Mutations in a minibinder against endoribonuclease YbeY

The target is endoribonuclease YbeY from Cyanobacteriota.

Target sequence: MVSAELQVDLAVQDHFWSRDSACFVAGQEPPGNPISDDTWRHWFQIWLTALQSDLPPRETYELSLRFTDDAEIRRLNAQYRQKDQPTDVLAFAALEVEYPKVAFSGDPLYLGDIVISIETAQRQAQQQAHSLQQELAWLAAHALLHLLGWDHPDQVSLVRMVEKQAVLLQTVGIPITYDEMDYAPEEDANCNFSVPSSEGSLNRSVVERDEDV

Starting binder: MSRVERIIRALREAFRELRRSQGYPLFEMQLDFNRKLRSINEAPDDEEEIEELVEELKDRLEKLRDEAEEDADDGDPDTIIIHAFYEAVANL

Structure prediction before any mutation:
């Protein structure tokens, strides 16, 4: 590939701040959304460039990023993980990551879909004493690694994955200390997995009460 | 190119268009069929499973198309996309 810069075709689906967008005045941005679509596209471009050795070569990569509430992500979590409870993030890896030859010939490579509950992210950011922007970046980087086939079935792989997430966040100027590794975001939604991040962000051993949701 | 590969490519193209106008029902439909495609690609010799996936997809798209035509004006973007997606799948 002769291009020095890969491209990202990002579909941002805001079903949290703008789900009642018919109620907003045209041209008015929803309050509380800390990151523009252009910033997200720029961040994914930086991150995918840093992860390029883990990717089939392409000029363009495609993914979607969906912001939603606890109710929707709970339904998805129940359907795809058999866990009827909210979670912070789900990642749905696309087939094209495993079988890139069917997308060959200059087509964008579709990586999959990331779904983040803003309600859970807000609670986790508050618990960790960092901004919603930092939390969303952390969750998105985690989910991106899952789309690319990273997994953390044990403690060693979890540490490796979290270290990679921290490196990715540094590339976009968002430092998060490894002490926040007491919470781990959700993994690939194509597999059944637990809801570790909601428990970790609320100090799960002492706050397993209903306020943890 | 094998029949499985042709089906996968056709569905990927259709889903790319779908992502541009995603309503709630279309998002979950995309997730469901992406999972089923993964299962088929892991066992590509199962022609019966491929037929079942294609027929299930046709049935669900036909239902959505009929519902969209019932409730929407001609030229509604979601209706147009659902119809195009159904036609792409119907030819598999």
């Amino acid at each position: 590939m002769v291009s020095a810069e890969l491209q990202v075709d990002l579909a941002v689906q805001d079903h949290f701040w703008s789900r009642d967008s018919a109620c907003f005045v045209a041209g008015q941005e929803p309050p509380g959304n800390p990151i523009s679509d252009d910033t997200w596209r720029h961040w994914f471009q930086i991150w995918l460039t840093a992860l390029q050795s883990d990717l089939p070569p392409r000029e363009t990569y495609e993914l979607s990023l969906r912001f939603t509430d606890d109710a929707e992500i709970r339904r998805l979590n129940a359907q795809y993980r058999q866990k009827d409870q909210p979670t912070d993030v789900l990642a749905f890896a696309a087939l094209e990551v495993e079988y890139p030859k069917v997308a060959f010939s200059g087509d964008p490579l579709y990586l999959g879909d990331i779904v983040i509950s803003i309600e859970t992210a807000q609670r986790q950011a508050q618990q960790q004493a960092h901004s919603l922007q930092q939390e969303l970046a952390w969750l998105a980087a985690h989910a991106l690694l899952h789309l690319l086939g990273w997994d953390h079935p044990d403690q060693v792989s979890l540490v490796r994955m979290v270290e990679k997430q921290a490196v990715l966040l540094q590339t976009v100027g968002i430092p998060i200390t490894y002490d926040e590794m007491d919470y781990a975001p959700e993994e690939d939604a194509n597999c059944n997995f637990s809801v570790p991040s909601s428990e970790g962000s609320l100090n799960r051993s002492v706050v397993e009460r209903d306020e943890d949701v | 190119m094998s029949r499985v590969e042709r089906i996968i490519r056709a569905l990927r193209e259709a889903f790319r268009e779908l992502r541009r106008s995603q309503g709630y029902p279309l998002f979950e439909m995309q997730l469901d069929f992406n999972r089923k495609l993964r299962s088929i690609n892991e066992a590509p010799d199962d022609e019966e499973e491929i037929e079942e996936l294609v027929e299930e997809l046709k049935d669900r798209l036909e239902k959505l198309r009929d519902e969209a035509e019932e409730d929407a004006d001609d030229g509604d973007p979601d209706t147009i996309i659902i119809h195009a997606f159904y036609e792409a799948v119907a030819n598999l």

All structures and effects described here are model predictions, and none has been tested by experiment.

The first variant is I8T+L37V+E42R, and its predicted effect on affinity is detrimental. Binder Ile8 packs against target Val102 and Leu37 grazes target Leu95, whereas the smaller Thr8 and Val37 make no lasting contact. Position 42 holds no contact before or after. Binder Arg12 and Arg38 also lose their salt bridges, so the cost has several possible sources.

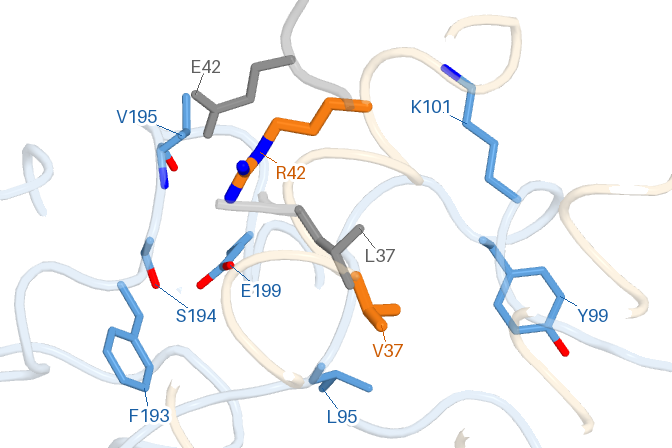
E42R and L37V near target Leu95, Tyr99 and Lys101, with old side chains gray, new ones orange and target residues blue. Each close-up shows one of several predicted models, with close polar atoms joined by dashes; some don't hold up in repeat predictions, and the text doesn't count them.

G23S appears beneficial to binding in the model and becomes the incumbent, the best design so far. Ser23, in the loop before helix 2, only brushes target Arg66, but neighboring Gln22 gains packing on target Asp14 and a backbone hydrogen bond to Arg66. Replacing flexible glycine may settle the loop against the target.

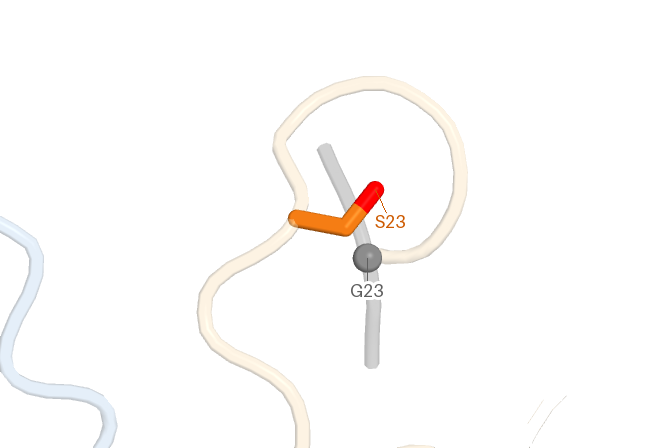
G23S, with no target residue close enough to be drawn.

Once F27P is made, the binder is expected to grip far more loosely than the incumbent. Phe27, in helix 2, lies against target Arg66, Asp113 and Val115, while the proline variant cannot be placed reliably. Proline removes the aromatic ring and probably distorts the helix.

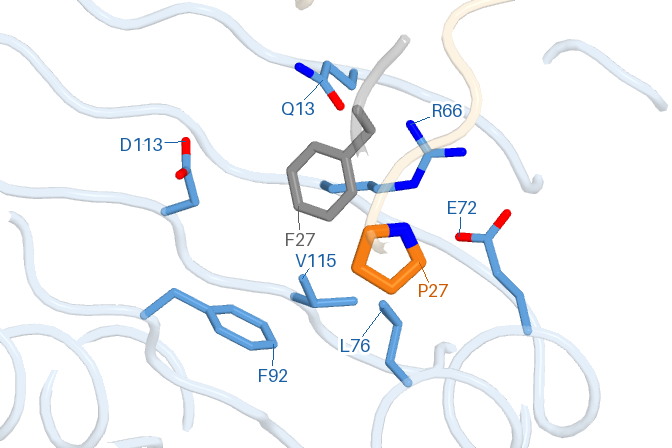
F27P laid onto the earlier pose, near target Arg66, Asp113 and Val115.

Y24S leaves predicted binding flat, so the incumbent stays. Tyr24, in helix 2, rests on target Glu72, Arg75 and Leu76. Serine instead hydrogen-bonds to His15, Arg66 and Glu72, plausibly offsetting the lost packing.

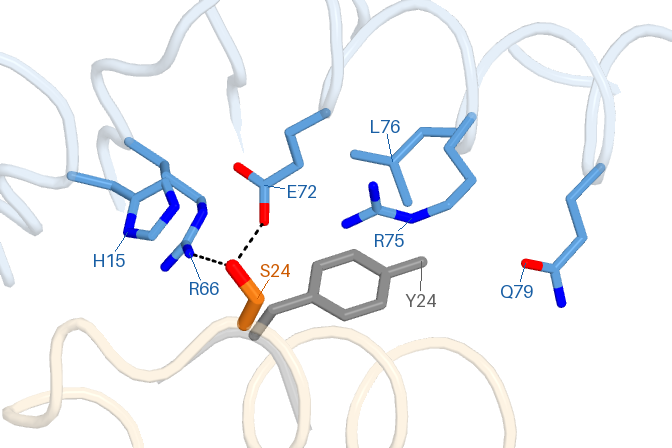
Y24S among target His15, Arg66, Glu72, Arg75 and Leu76.

With R19K+Y24I+R35F, the modelled complex weakens. In helix 1, Lys19 keeps arginine's salt bridge to target Glu62 but loses its packing on Tyr110 and the backbone hydrogen bond to Gln13. Ile24 holds no contact, and position 35 moves from target Phe193 to Ser194 and Val195. The whole binder shifts, and no single mutation can be blamed.

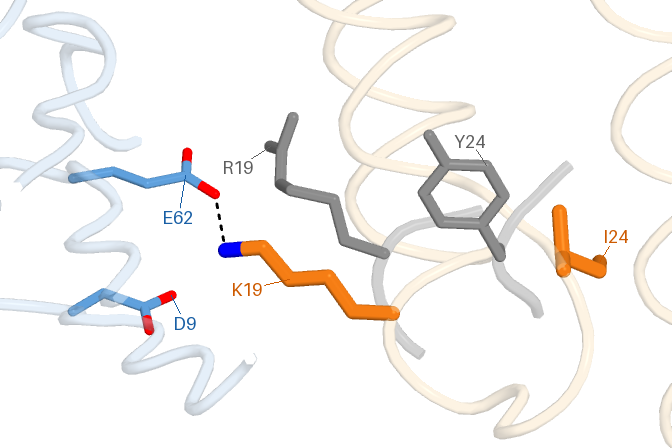
R19K and Y24I near target Asp9 and Glu62, with the old binder laid onto the new pose.

F27M is predicted to disfavor complex formation. Methionine still meets target Arg66 and reaches Leu76, but gives up Asp113 and Val115. A flexible chain seems to fill this site less well than a flat ring.

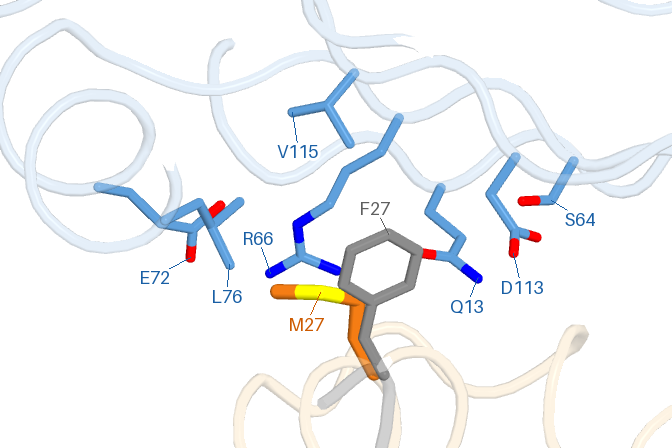
F27M near target Arg66, Leu76, Asp113 and Val115.

The computed effect of E5Q+Y24W+F27L on affinity is detrimental. Gln5, in helix 1, packs on target Tyr99, where glutamate skimmed Lys101 and Val102. Trp24 trades tyrosine's packing for light contact with His15 and Arg66, and Leu27 retains only Arg66. Poorer packing at the start of helix 2 is a plausible cause.

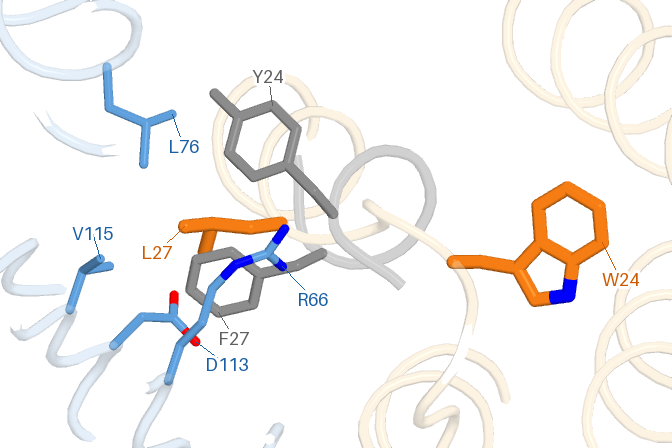
Y24W and F27L near target Arg66, Leu76, Asp113 and Val115, with the old binder laid onto the new pose.

F27Y+Q30M+L37I appears detrimental to predicted binding. Tyr27 keeps target Arg66 and Val115 but exchanges Asp113 for Gln13. Met30 cannot reproduce glutamine's hydrogen bonds to target Tyr110 and Asp113, and Ile37 loses touch with Leu95. With all these helix 2 positions changed together, the cost of tyrosine itself is unknown.

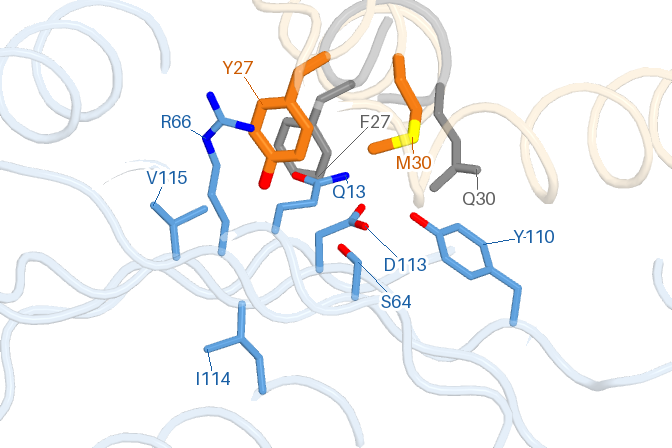
F27Y and Q30M near target Gln13, Arg66, Tyr110, Asp113 and Val115.

Once R38Q+E42R+E49K is made, the binder is expected to grip more tightly, and this variant becomes the incumbent. Gln38, in helix 2, keeps the hydrogen bond to the backbone of target Ala93 and the packing on Leu95, but drops Ala94, Phe193 and the Glu98 salt bridge. Arg42, in the following loop, merely grazes Glu98, and Lys49, in helix 3, stays clear of the target. These contacts do not explain the gain, though the net rise in positive charge may suit the acidic target.

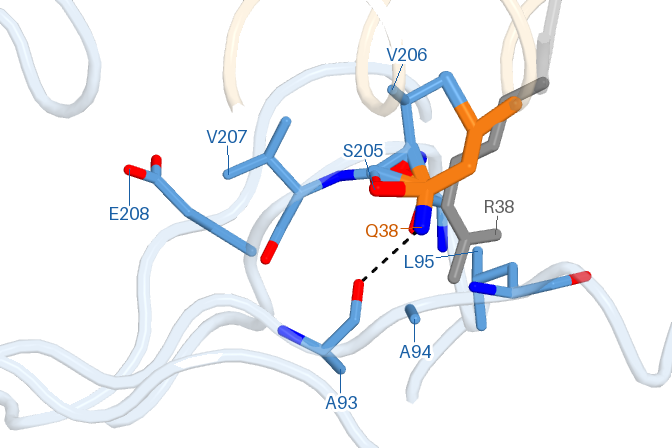
R38Q beside target Ala93, Ala94 and Leu95.

V4I leaves computed binding level with the incumbent and is not kept. Either side chain packs from helix 1 against target Tyr99, so the extra carbon seems to add little.

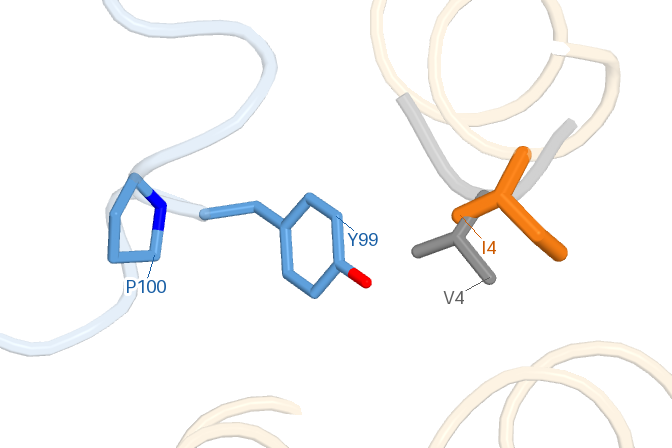
V4I beside target Tyr99 and Pro100.

With Q22T, the modelled complex holds as before, and the incumbent stands. Threonine preserves the packing on target Gln13 and Asp14 and the backbone hydrogen bond to Arg66, while a bond to His15 replaces one to Asp14. This loop position may depend more on its backbone than on side-chain length.

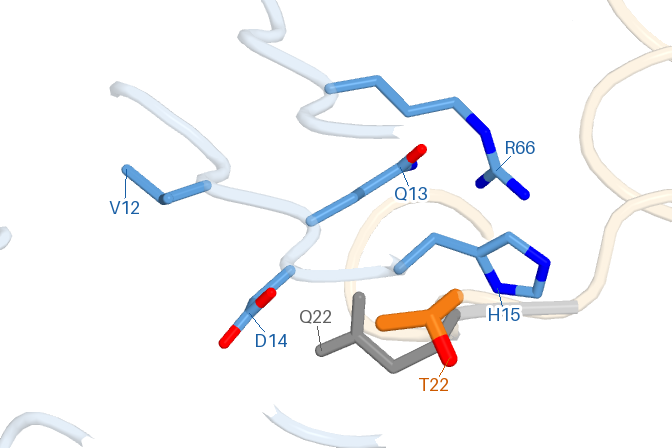
Q22T near target Gln13, Asp14, His15 and Arg66.

R12A+N34Q+D46N is expected to disfavor complex formation. Ala12, in helix 1, forfeits arginine's packing and salt bridge with target Glu96. Gln34 packs more firmly on target Tyr110, and Asn46 adds a hydrogen bond to Tyr99. These gains apparently fail to offset the lost charge pair and the detachment of binder Gln22 from Gln13 and Arg66.

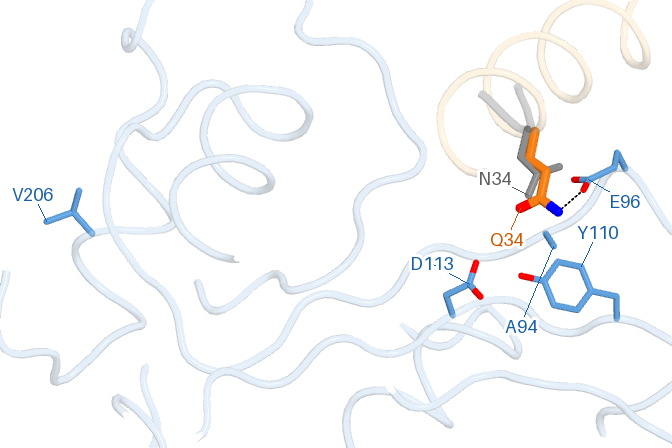
N34Q near target Glu96, Tyr110 and Asp113.

The predicted effect of R16Q+E28R+R42L on affinity is detrimental. Gln16, in helix 1, reduces a salt bridge with target Glu62 to a hydrogen bond. Arg28, in helix 2, packs on target Gln79 but lacks glutamate's hydrogen bonds to Gln79 and Tyr80, while Leu42 meets Pro100. The binder also shifts, and either polar loss could contribute.

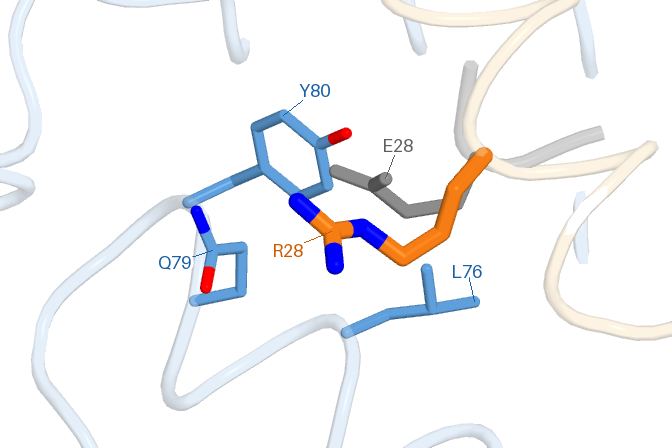
E28R near target Leu76, Gln79 and Tyr80.

R19H+F27M+D46Q appears strongly detrimental to binding in the model. His19 packs on target Ala11 in place of arginine's links to Gln13, Glu62 and Tyr110. The pose changes, Met27 moves toward Gln13 and His15, and Gln46 leaves Tyr99. F27M alone was less damaging on an earlier incumbent, which suggests that the other mutations compound its cost.

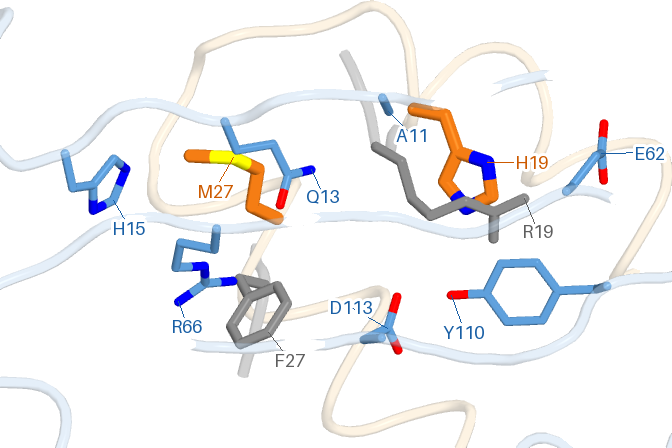
F27M and R19H near target Ala11, Gln13, His15, Glu62 and Arg66.

Once Q22D+N34Q+S39A is made, the binder is expected to grip about as tightly as the incumbent, which is retained. Asp22 loses target Asp14 but keeps Gln13 and forms backbone hydrogen bonds to His15 and Arg66. Gln34 again packs on Tyr110, and position 39 remains out of contact. Small gains and losses may cancel.

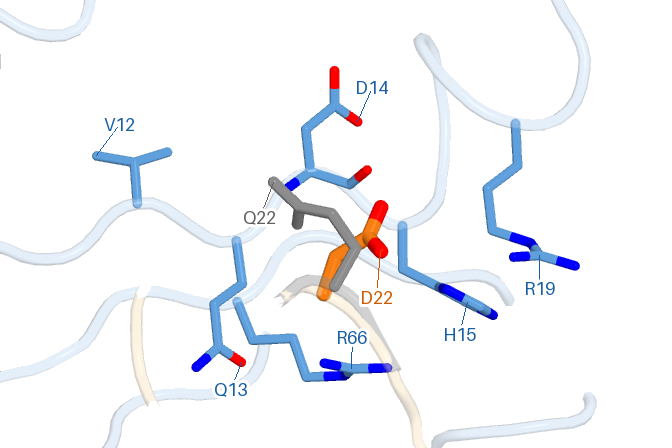
Q22D near target Gln13, Asp14, His15 and Arg66.

The best design carries G23S+R38Q+E42R+E49K. Its predicted binding is far better than that of the starting binder, and its interface is modelled with confidence.

Final binder: MSRVERIIRALREAFRELRRSQSYPLFEMQLDFNRKLQSINRAPDDEEKIEELVEELKDRLEKLRDEAEEDADDGDPDTIIIHAFYEAVANL

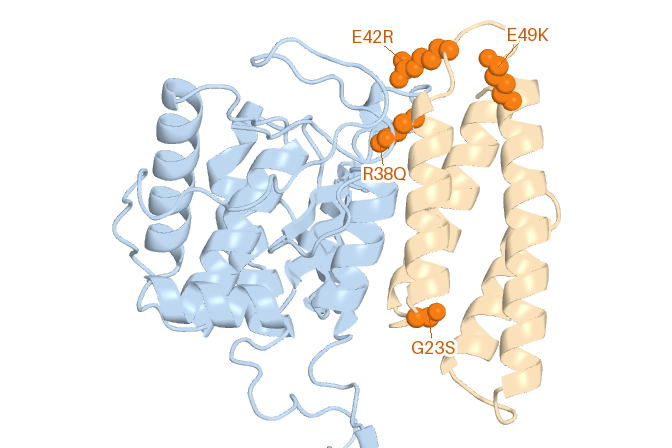
The final complex, with the target pale blue, the binder pale orange and the side chains that differ from the start as orange spheres.

The predictions favor a binder with phenylalanine at position 27, covering target Arg66, Asp113 and Val115. Methionine there is costly and proline much more so. Nearby in helix 2, binder Gln30 hydrogen-bonds to target Tyr110 and Asp113, Glu28 bonds to Gln79 and Tyr80, and Leu31 supplies nonpolar packing on Tyr80 and Phe92. In helix 1, the models favor arginines at 12, 16 and 19 facing target Glu96 and Glu62, with nonpolar residues at 4 and 8 against Tyr99. The evidence for keeping the arginines, Ile8, Glu28 and Gln30 comes from combined mutations, and Leu31 is never varied.

Serine is preferred to glycine at binder position 23, and Gln38, Arg42 and Lys49 are favored as a set. Position 22 accepts shorter polar residues that keep the backbone bond to target Arg66, and position 24 accepts tyrosine or serine. The changes to avoid, on these predictions, are those that remove the ring at 27, replace the helix 1 arginines or strip hydrogen-bonding groups from the contact face of helix 2.